Nanobody designs against an Acidobacteriota acetyl-CoA synthetase

The site posed a problem of mixed chemistry: a binder had to cover exposed aromatic and aliphatic side chains, spread over strands and loops, while accommodating the charged residues among them. The target was acetyl-CoA synthetase from an Acidobacteriota bacterium, and the binder was a nanobody (VHH) of 117 residues. All structures and binding effects described here were predicted by computation, and none was measured in a laboratory.

Target sequence: MSGREVFLKYYHLAREENRGFLLEHEAAEVCLSYQLPLPKADLAANQEEAISIAEKLGYPVVMKVVSPQVLHKSDVGGVRVGIQTREQLVEAYDAIVESVKQHSPEAQIRGQVIAKMAGEGVETIVGLKRDEVFGPVVMFGIGGIFVEVYQDVTFRLCPVGEKEVEDMLREVKGYKLLDGFRGKPKADMDALKKVILAVCALGTENPEVGSVDLNPVLVNGEGALALDTRIVLQ

Starting nanobody: QVQLQESGGGLVQPGGSLRLSCAASGSTIIHYNLGWYRQAPGKQRELVAAINPIDITKYADSVKGRFTISRDNAKNTVYLQMNSLKPEDTAVYYCTADDMLGNDRYWGQGTQVTVSS

The predicted pose of the binder on its target:
């Protein structure tokens, strides 16, 4: 199936539910259809499935609640990282359910996504926002204080070419963190470029997308990995 | 919170020139889409010109070649240079700023431009 066809499937489902965003696993499938690199993950409908998925993926794993009423999972205690054993997974599963019910009593828990925990790297941010005047605009920045405090981001109008993305990456003031800072291997810039190109394609092909937020996109010498995906509709 | 203040409007003869300025305060505008809209009596507000954070511009067809939008990030200001003015350019001109890192959109109070003999 094309990326547009996968997107439309989940777009119509979200509209039937009067939901303005894609669920975690829905956004992941759309991103994968655009060749975005994501951690291995699967949706568990219950605790027994969560154990099975975690053991198949191998610990450590991350667990994230899925609910049509919950966009920002951390605000309701819906995320647990660094789960290293079956016992910890069972505890995390129950704790997440309880925390979500306390913070959002009306929330429907559709399941929990179990994802392989990522290794180390430089955290970056790749986003897309559809602008009323200019259309889809892709954004790139280094995570943490570079974006939050210094607003160290660059922009390009979609669609973009490889040369434009290469320039975009070098324009951030924090570029040196990607270029072998303090003896660390250089980040895989080709992988990061492919992420940005794919986000632009997703936005250009799907006018119903209001924004895409890949935060963080972890990049190291071996590739890039989008650890969290958010797709907001318009 | 961004506050926008326009200046430079006034009465001008056809064929004349004006330069509008829009000073922003409260936050830097470096990551904003900036624009000028206008509203003539009895008409809907329309886009005149826009400039994004990477200095790409867009113009209404009716003003292409005559108007130029620019920005000065150091002065936190956006400009509209209006040349070869026509009576049809008579309107209240509004400055706008849309935050590309958020969802906020800000408007100025407007400045009158009148093109008349």
């Amino acid at each position: 199936m094309s990326g547009r066809e996968v997107f439309l499937k989940y777009y119509h489902l979200a509209r039937e539910e009067n939901r303005g965003f894609l669920l975690e696993h829905e956004a992941a499938e759309v991103c994968l259809s655009y060749q975005l690199p994501l951690p291995k993950a699967d949706l568990a409908a219950n605790q027994e499935e969560a154990i099975s998925i975690a053991e198949k993926l191998g610990y450590p794993v991350v667990m994230k609640v899925v609910s049509p009423q919950v966009l920002h999972k951390s605000d309701v205690g819906g995320v647990r990282v660094g789960i290293q054993t079956r016992e910890q997974l069972v505890e995390a599963y129950d704790a997440i359910v309880e925390s979500v019910k306390q913070h959002s009593p009306e929330a429907q828990i559709r399941g929990q996504v179990i994802a392989k925990m990522a290794g180390e790297g430089v955290e970056t941010i790749v986003g897309l926002k559809r602008d009323e005047v200019f259309g889809p605009v892709v954004m790139f920045g280094i995570g943490g204080i570079f974006v939050e405090v210094y607003q160290d981001v660059t922009f390009r109008l979609c669609p973009v070419g490889e040369k434009e993305v290469e320039d975009m990456l070098r324009e951030v003031k924090g570029y040196k963190l990607l270029d072998g800072f303090r003896g660390k291997p250089k980040a895989d810039m080709d992988a990061l470029k492919k992420v940005i190109l794919a986000v632009c394609a997703l936005g250009t092909e799907n006018p119903e997308v209001g924004s895409v937020d890949l935060n963080p996109v972890l990049v190291n010498g071996e590739g890039a990995l989008a650890l969290d995906t958010r797709i907001v509709l318009q | 919170q961004v506050q926008l203040q326009e200046s430079g409007g006034g009465l001008v003869q056809p064929g004349g020139s004006l330069r509008l300025s829009c000073a922003a305060s409260g936050s830097t505008i470096i990551h904003y889409n900036l624009g000028w809209y206008r509203q003539a009596p009895g008409k809907q507000r329309e886009l005149v010109a826009a400039i994004n954070p990477i200095d790409i511009t867009k113009y209404a067809d009716s003003v292409k070649g005559r108007f130029t939008i620019s920005r000065d990030n150091a002065k936190n200001t956006v400009y509209l240079q209006m040349n070869s003015l026509k009576p049809e350019d008579t309107a209240v001109y509004y400055c706008t700023a849309d935050d590309m890192l958020g969802n906020d959109r800000y408007w100025g109070q407007g400045t009158q431009v009148t093109v008349s003999s």

Residues were numbered sequentially along each chain, not by an antibody scheme. In the starting model, the nanobody's CDR2 lay against target Val133, Phe134 and the strand from Phe155 to Leu157. In CDR1, His31 hydrogen-bonded to the backbone of target Gln151, and Asn33 to target Asp131. CDR3 set Met100 and Leu101 against target Phe155, made backbone hydrogen bonds to target Lys129, and formed a salt bridge from Arg105 to target Glu132. Each design was made from, and compared with, the best one so far, called the parent.

1. Benchmarked against the starting nanobody, the variant with H31Y and I56L ranked far lower for predicted binding. Besides its hydrogen bond, binder His31 had rested against target Gln151, Val153 and Phe155, while binder Ile56 had touched target Leu157. The variant could not be placed reliably on the target, so there were no new contacts to read. The larger tyrosine may not have fitted, or leucine's different branching may have disturbed CDR2, but the paired edits could not be separated. Neither was kept.

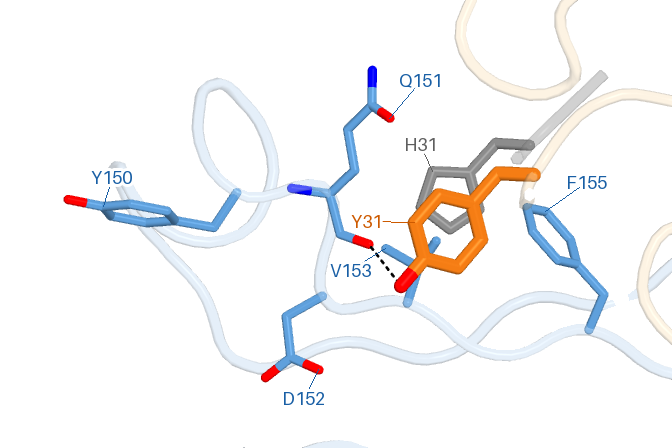
The H31Y edit, with the old side chain in gray, the new one in orange, and target residues including Gln151, Val153 and Phe155 in blue. Here and below, any dashes link polar atoms that lie close in one sampled model; the text follows the consensus of the predictions, so the two can differ.

2. Carrying N52A, the binder formed a predicted interaction with the target that was stronger than that of the parent. This CDR2 position lay against target Phe134 both as asparagine and as alanine. Burying an amide costs it its hydrogen bonds to water, and a phenyl ring offers little in return, so a methyl group was plausibly the cheaper neighbor for that ring. This design became the parent.

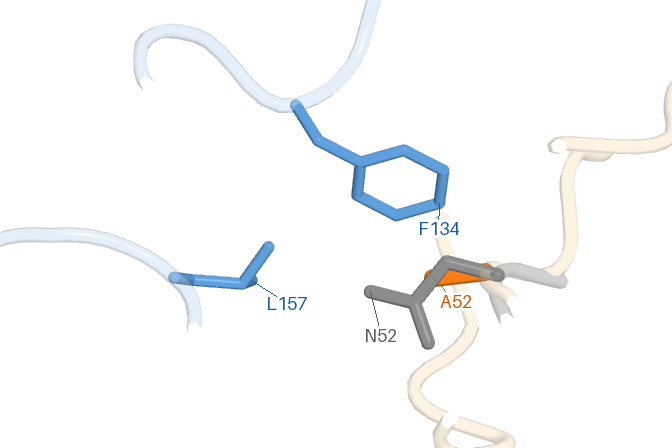
The N52A edit beside target Phe134 and Leu157.

3. Under A52L and N103P, predicted binding to the target was better. Binder Ala52 had reached only target Phe134, whereas Leu52 extended to Val137 and Leu157 as well. Position 103 in CDR3 only grazed target Lys129 before and after, although nearby binder Leu101 gained a contact with target Met139. Leucine may have filled a hydrophobic gap, and proline may have stiffened CDR3 in a useful shape; the share of each was unresolved. Both edits were carried forward.

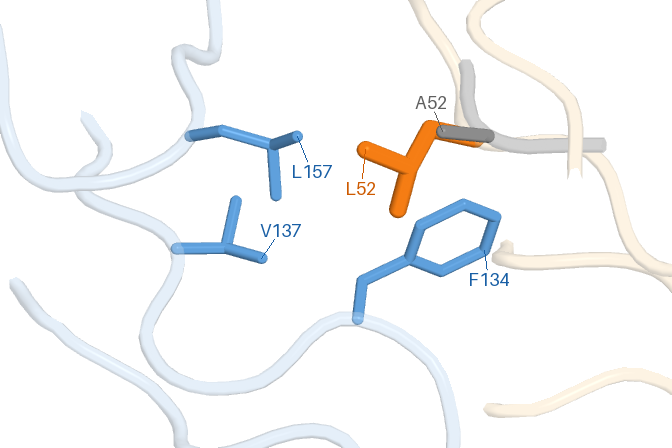
The A52L edit with target Phe134, Val137 and Leu157.

4. Set against the parent, the I51W variant ranked far lower for modelled binding. Isoleucine and tryptophan alike made only marginal contact with target Phe134, so the contacts did not explain the loss. This residue at the base of CDR2 usually points into a nanobody's own core, where a bulky indole could have displaced the loop that presented Leu52. The binder kept Ile51.

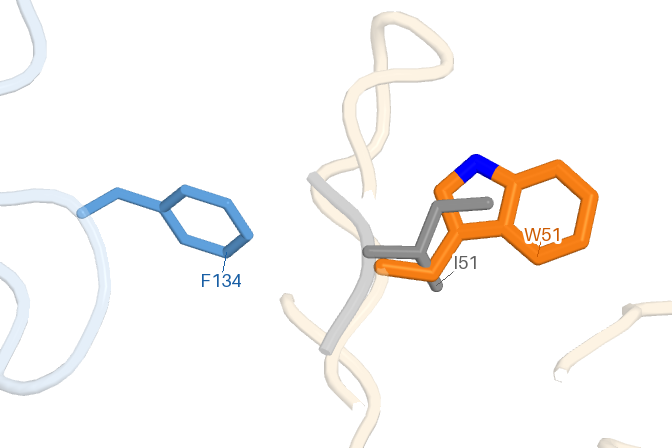
The I51W edit near target Phe134.

5. With I54K and I56E in CDR2, the binder's computed interaction with the target was weaker than the parent's. Binder Ile54 had lain along target Phe155 and Arg156. Lys54 gave up that packing and formed a salt bridge with target Glu171, but also brought its positive charge close to Arg156. Binder Glu56 still met target Leu157, now setting a charged side chain against a hydrocarbon. Lost packing, repulsion and desolvation could each have counted against the new salt bridge. Both edits were dropped.

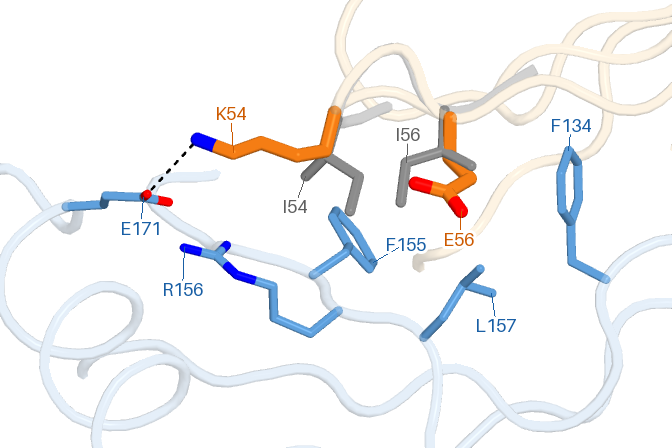
The I54K and I56E edits with target Phe134, Phe155, Arg156, Leu157 and Glu171.

6. Under I30Y and A50M, binding was predicted to be worse. Position 30 in CDR1 stayed at the fringe of the interface, just brushing target Gln151. In CDR2, Met50 touched target Val133 and Phe134 as Ala50 had, while binder His31 lost its contact with target Phe155. Added bulk had found no new partner and may have shifted the nanobody on the site, though either edit could have been responsible. The parent stood.

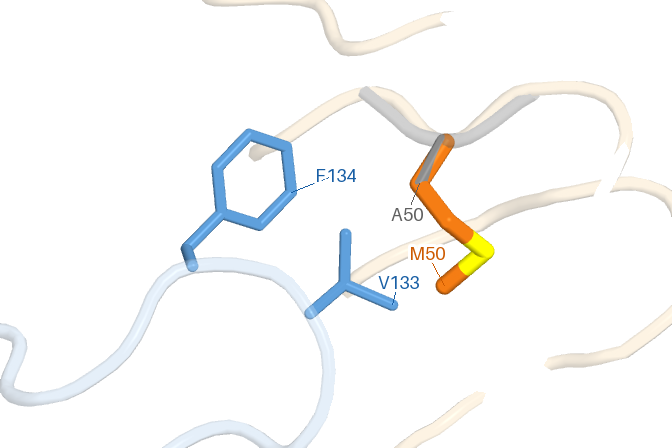
The A50M edit beside target Val133 and Phe134.

7. Compared with the parent, the L101V variant ranked about equally for predicted binding. In CDR3, Leu101 had touched target Met139, Val153 and Phe155; the shorter valine kept Met139 and Phe155 but no longer reached Val153. That contact apparently mattered little as long as a nonpolar side chain covered the rest of the patch. With no gain from the edit, Leu101 was retained.

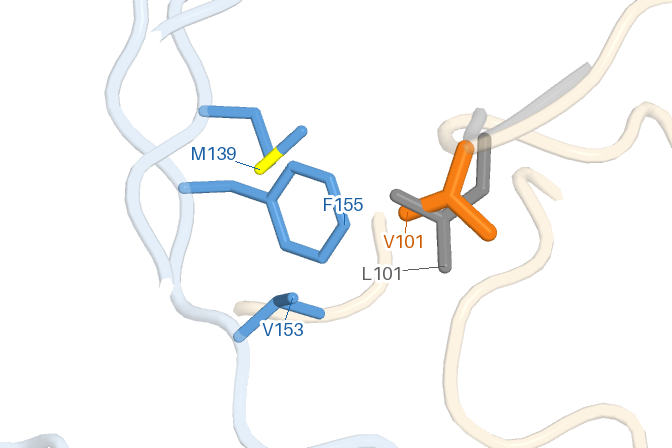
The L101V edit with target Met139, Val153 and Phe155.

8. Carrying L52R and R105F, the binder had a far weaker predicted interaction than the parent. Binder Leu52 had been nestled among target Phe134, Val137 and Leu157, and binder Arg105 had paired with target Glu132. No trustworthy arrangement of the new complex emerged. On chemical grounds, one edit put a charge where a hydrophobic patch had been covered and the other removed a salt bridge, so either or both could have caused the loss. Neither was carried forward.

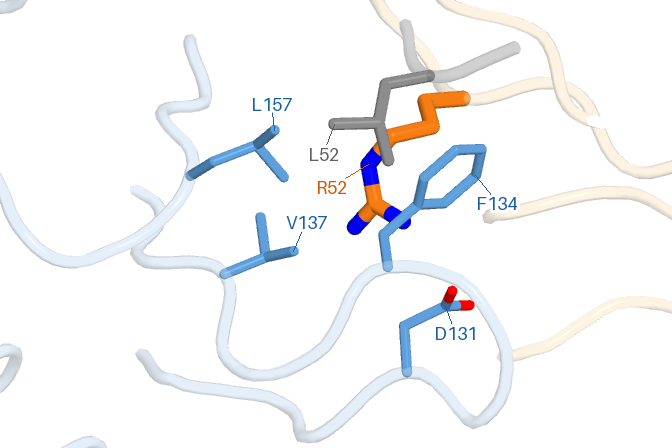
The L52R edit with target Asp131, Phe134, Val137 and Leu157.

9. Under I54Y, modelled binding was far worse. Binder Ile54 had packed against target Phe155 and Arg156, whereas tyrosine kept Phe155 and exchanged Arg156 for Thr154. So modest a change in contacts did not account for so large a drop. Together with the lysine in design 5, it suggested that a compact aliphatic side chain suited this strand better than a long one with a polar tip. Ile54 stayed.

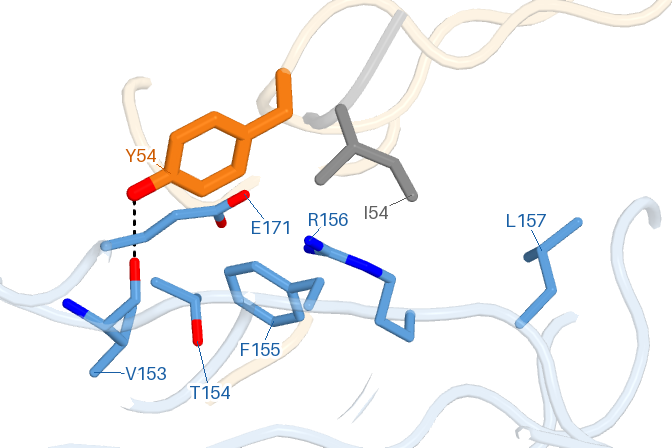
The I54Y edit with target residues Val153 through Leu157, and Glu171.

10. Benchmarked against the parent, the M100L variant ranked about the same for computed binding. Met100 in CDR3 had touched target Lys129, Val137 and Phe155. Leucine held on to Phe155 alone, and binder Asn33 picked up packing against target Asp131. Either these changes offset each other, or nonpolar cover of Phe155 was most of what the position supplied. The edit was not adopted.

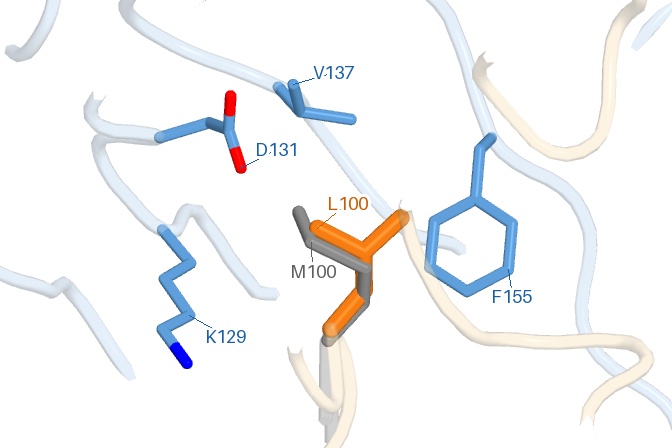
The M100L edit with target Lys129, Asp131, Val137 and Phe155.

11. With P103R, the binder was expected to interact more weakly with the target than the parent did. Both residues made only glancing contact with target Lys129, leaving no clear explanation at the interface itself. Removing proline may have loosened CDR3, and a positive charge in the neighborhood of that lysine may have been unfavorable. The result hinted that proline had helped in design 3, without establishing it. Pro103 was kept.

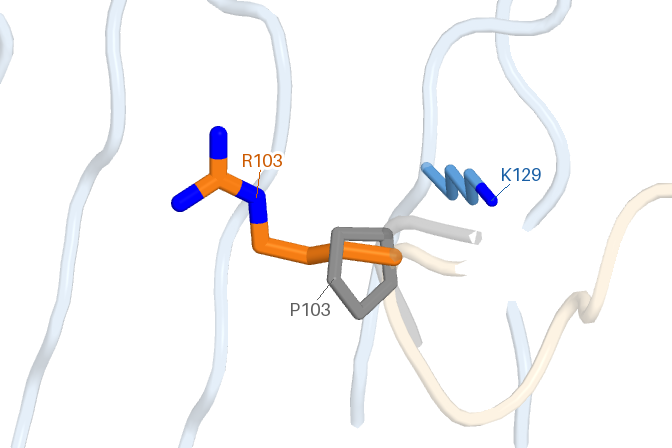
The P103R edit near target Lys129.

12. Under L52V, predicted binding was worse. Valine still touched target Phe134 and Leu157 but fell short of Val137, and binder Asn33 lost its packing against Phe134. Because this single edit preserved hydrophobic character, it pointed to reach and shape: leucine's extra carbon seemed to fill the space among these target residues more completely. Leu52 remained in the parent.

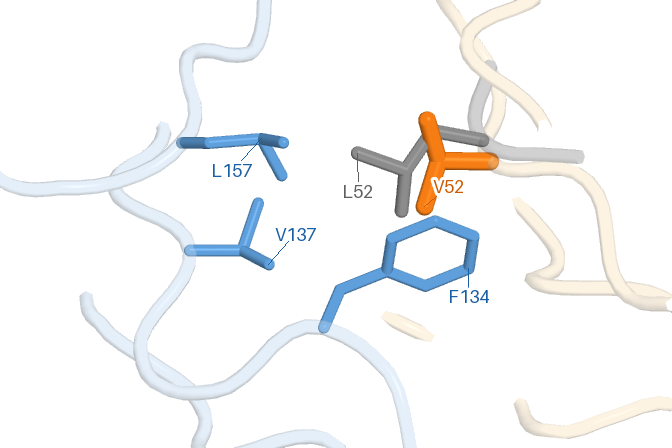
The L52V edit with target Phe134, Val137 and Leu157.

13. Relative to the parent, the variant with A50P and D98N ranked lower for predicted binding. Binder Pro50 kept alanine's contacts with target Val133 and Phe134, but binder Asn33 came away from Phe134. In CDR3, Asp98 had formed a salt bridge with target Lys129 while sitting near the like charge of target Asp131; Asn98 made no lasting contact with the target. Neutralizing it may have sacrificed more attraction than it relieved repulsion, or proline may have distorted the strand leading into CDR2. Both edits were discarded.

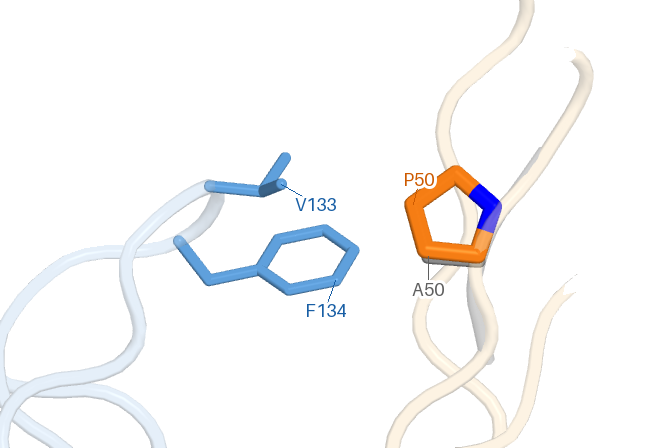
The A50P edit beside target Val133 and Phe134.

14. Carrying N33V, the binder formed a stronger modelled interaction than the parent. Asn33 in CDR1 had hydrogen-bonded to target Asp131 and leaned on Phe134. Valine gave up the hydrogen bond and packed against both residues. That bond had probably done little more than repay the cost of taking the amide out of water, and a branched nonpolar side chain was a plausible better match for the ring, echoing design 2. This design became the parent.

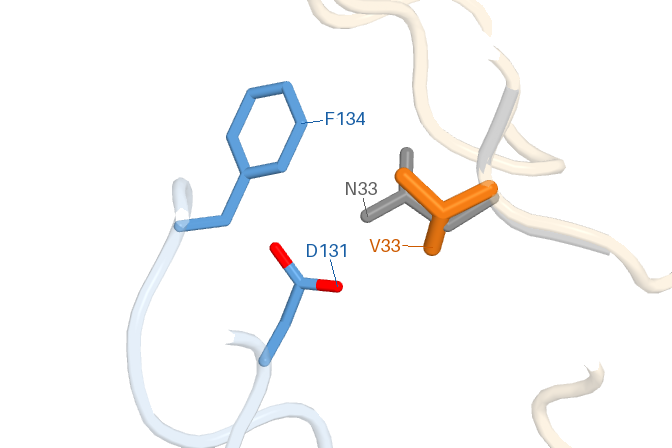
The N33V edit with target Asp131 and Phe134.

15. Under G102S, predicted binding was essentially unaffected. Gly102 in CDR3 had hydrogen-bonded to target Lys129 through its backbone, and serine did the same. The loop appeared to tolerate a small side chain here, but the hydroxyl found no partner on the target. Gly102 was retained.

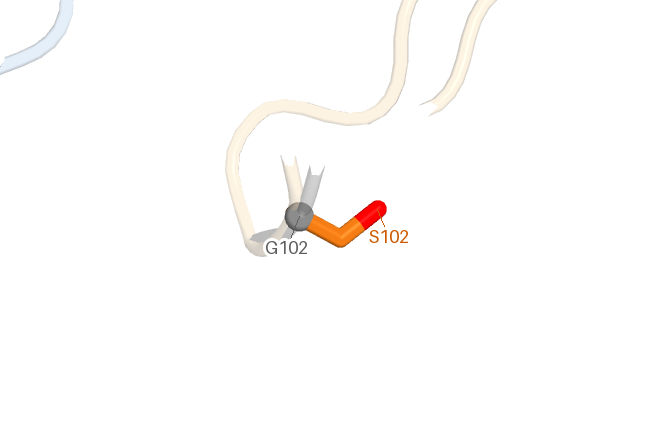
The G102S edit, with no target residue close enough to be drawn.

The best design overall was design 14, which differed from the start by N33V, N52L and N103P. It ranked far above the starting nanobody for predicted binding, and its interface was modelled with confidence.

Final nanobody: QVQLQESGGGLVQPGGSLRLSCAASGSTIIHYVLGWYRQAPGKQRELVAAILPIDITKYADSVKGRFTISRDNAKNTVYLQMNSLKPEDTAVYYCTADDMLGPDRYWGQGTQVTVSS

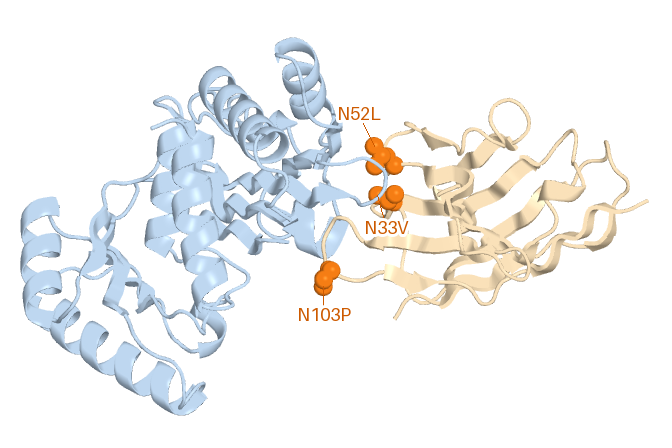
The whole final complex, with the target in pale blue, the binder in pale orange, and the side chains that differ from the start as orange spheres.

Above all, the predictions favored a nonpolar surround for target Phe134. In the final model, binder Val33, Ala50, Leu52 and Ile56 gathered around that ring, together with Lys58, which also hydrogen-bonded to the backbone of target Val133. Valine was preferred to asparagine at binder position 33, and leucine did best of the residues tried at 52, although its contacts with target Val137 and Leu157 did not persist in the final model. Target Phe155 was the other center, covered by binder His31, Pro53, Ile54 and Met100. Position 54 appeared to need a compact aliphatic side chain, whereas 100 and 101 accepted the similar hydrophobic residues tried.

At the charged edge, the favored design kept binder Asp98 and the backbone of Asp99 and Gly102 on target Lys129, paired binder Arg105 with target Glu132, and carried proline at 103. The predictions argued directly against tryptophan at binder position 51, valine in place of leucine at 52, tyrosine at 54 and arginine at 103. Less certainly, since the edits came in pairs, they argued against charges at 52, 54 and 56, larger residues at 30, 31 and 50, and the loss of either salt bridge. What they favored was closely fitting aliphatic side chains over the target's exposed phenylalanines, with the neighboring charge pairs left intact.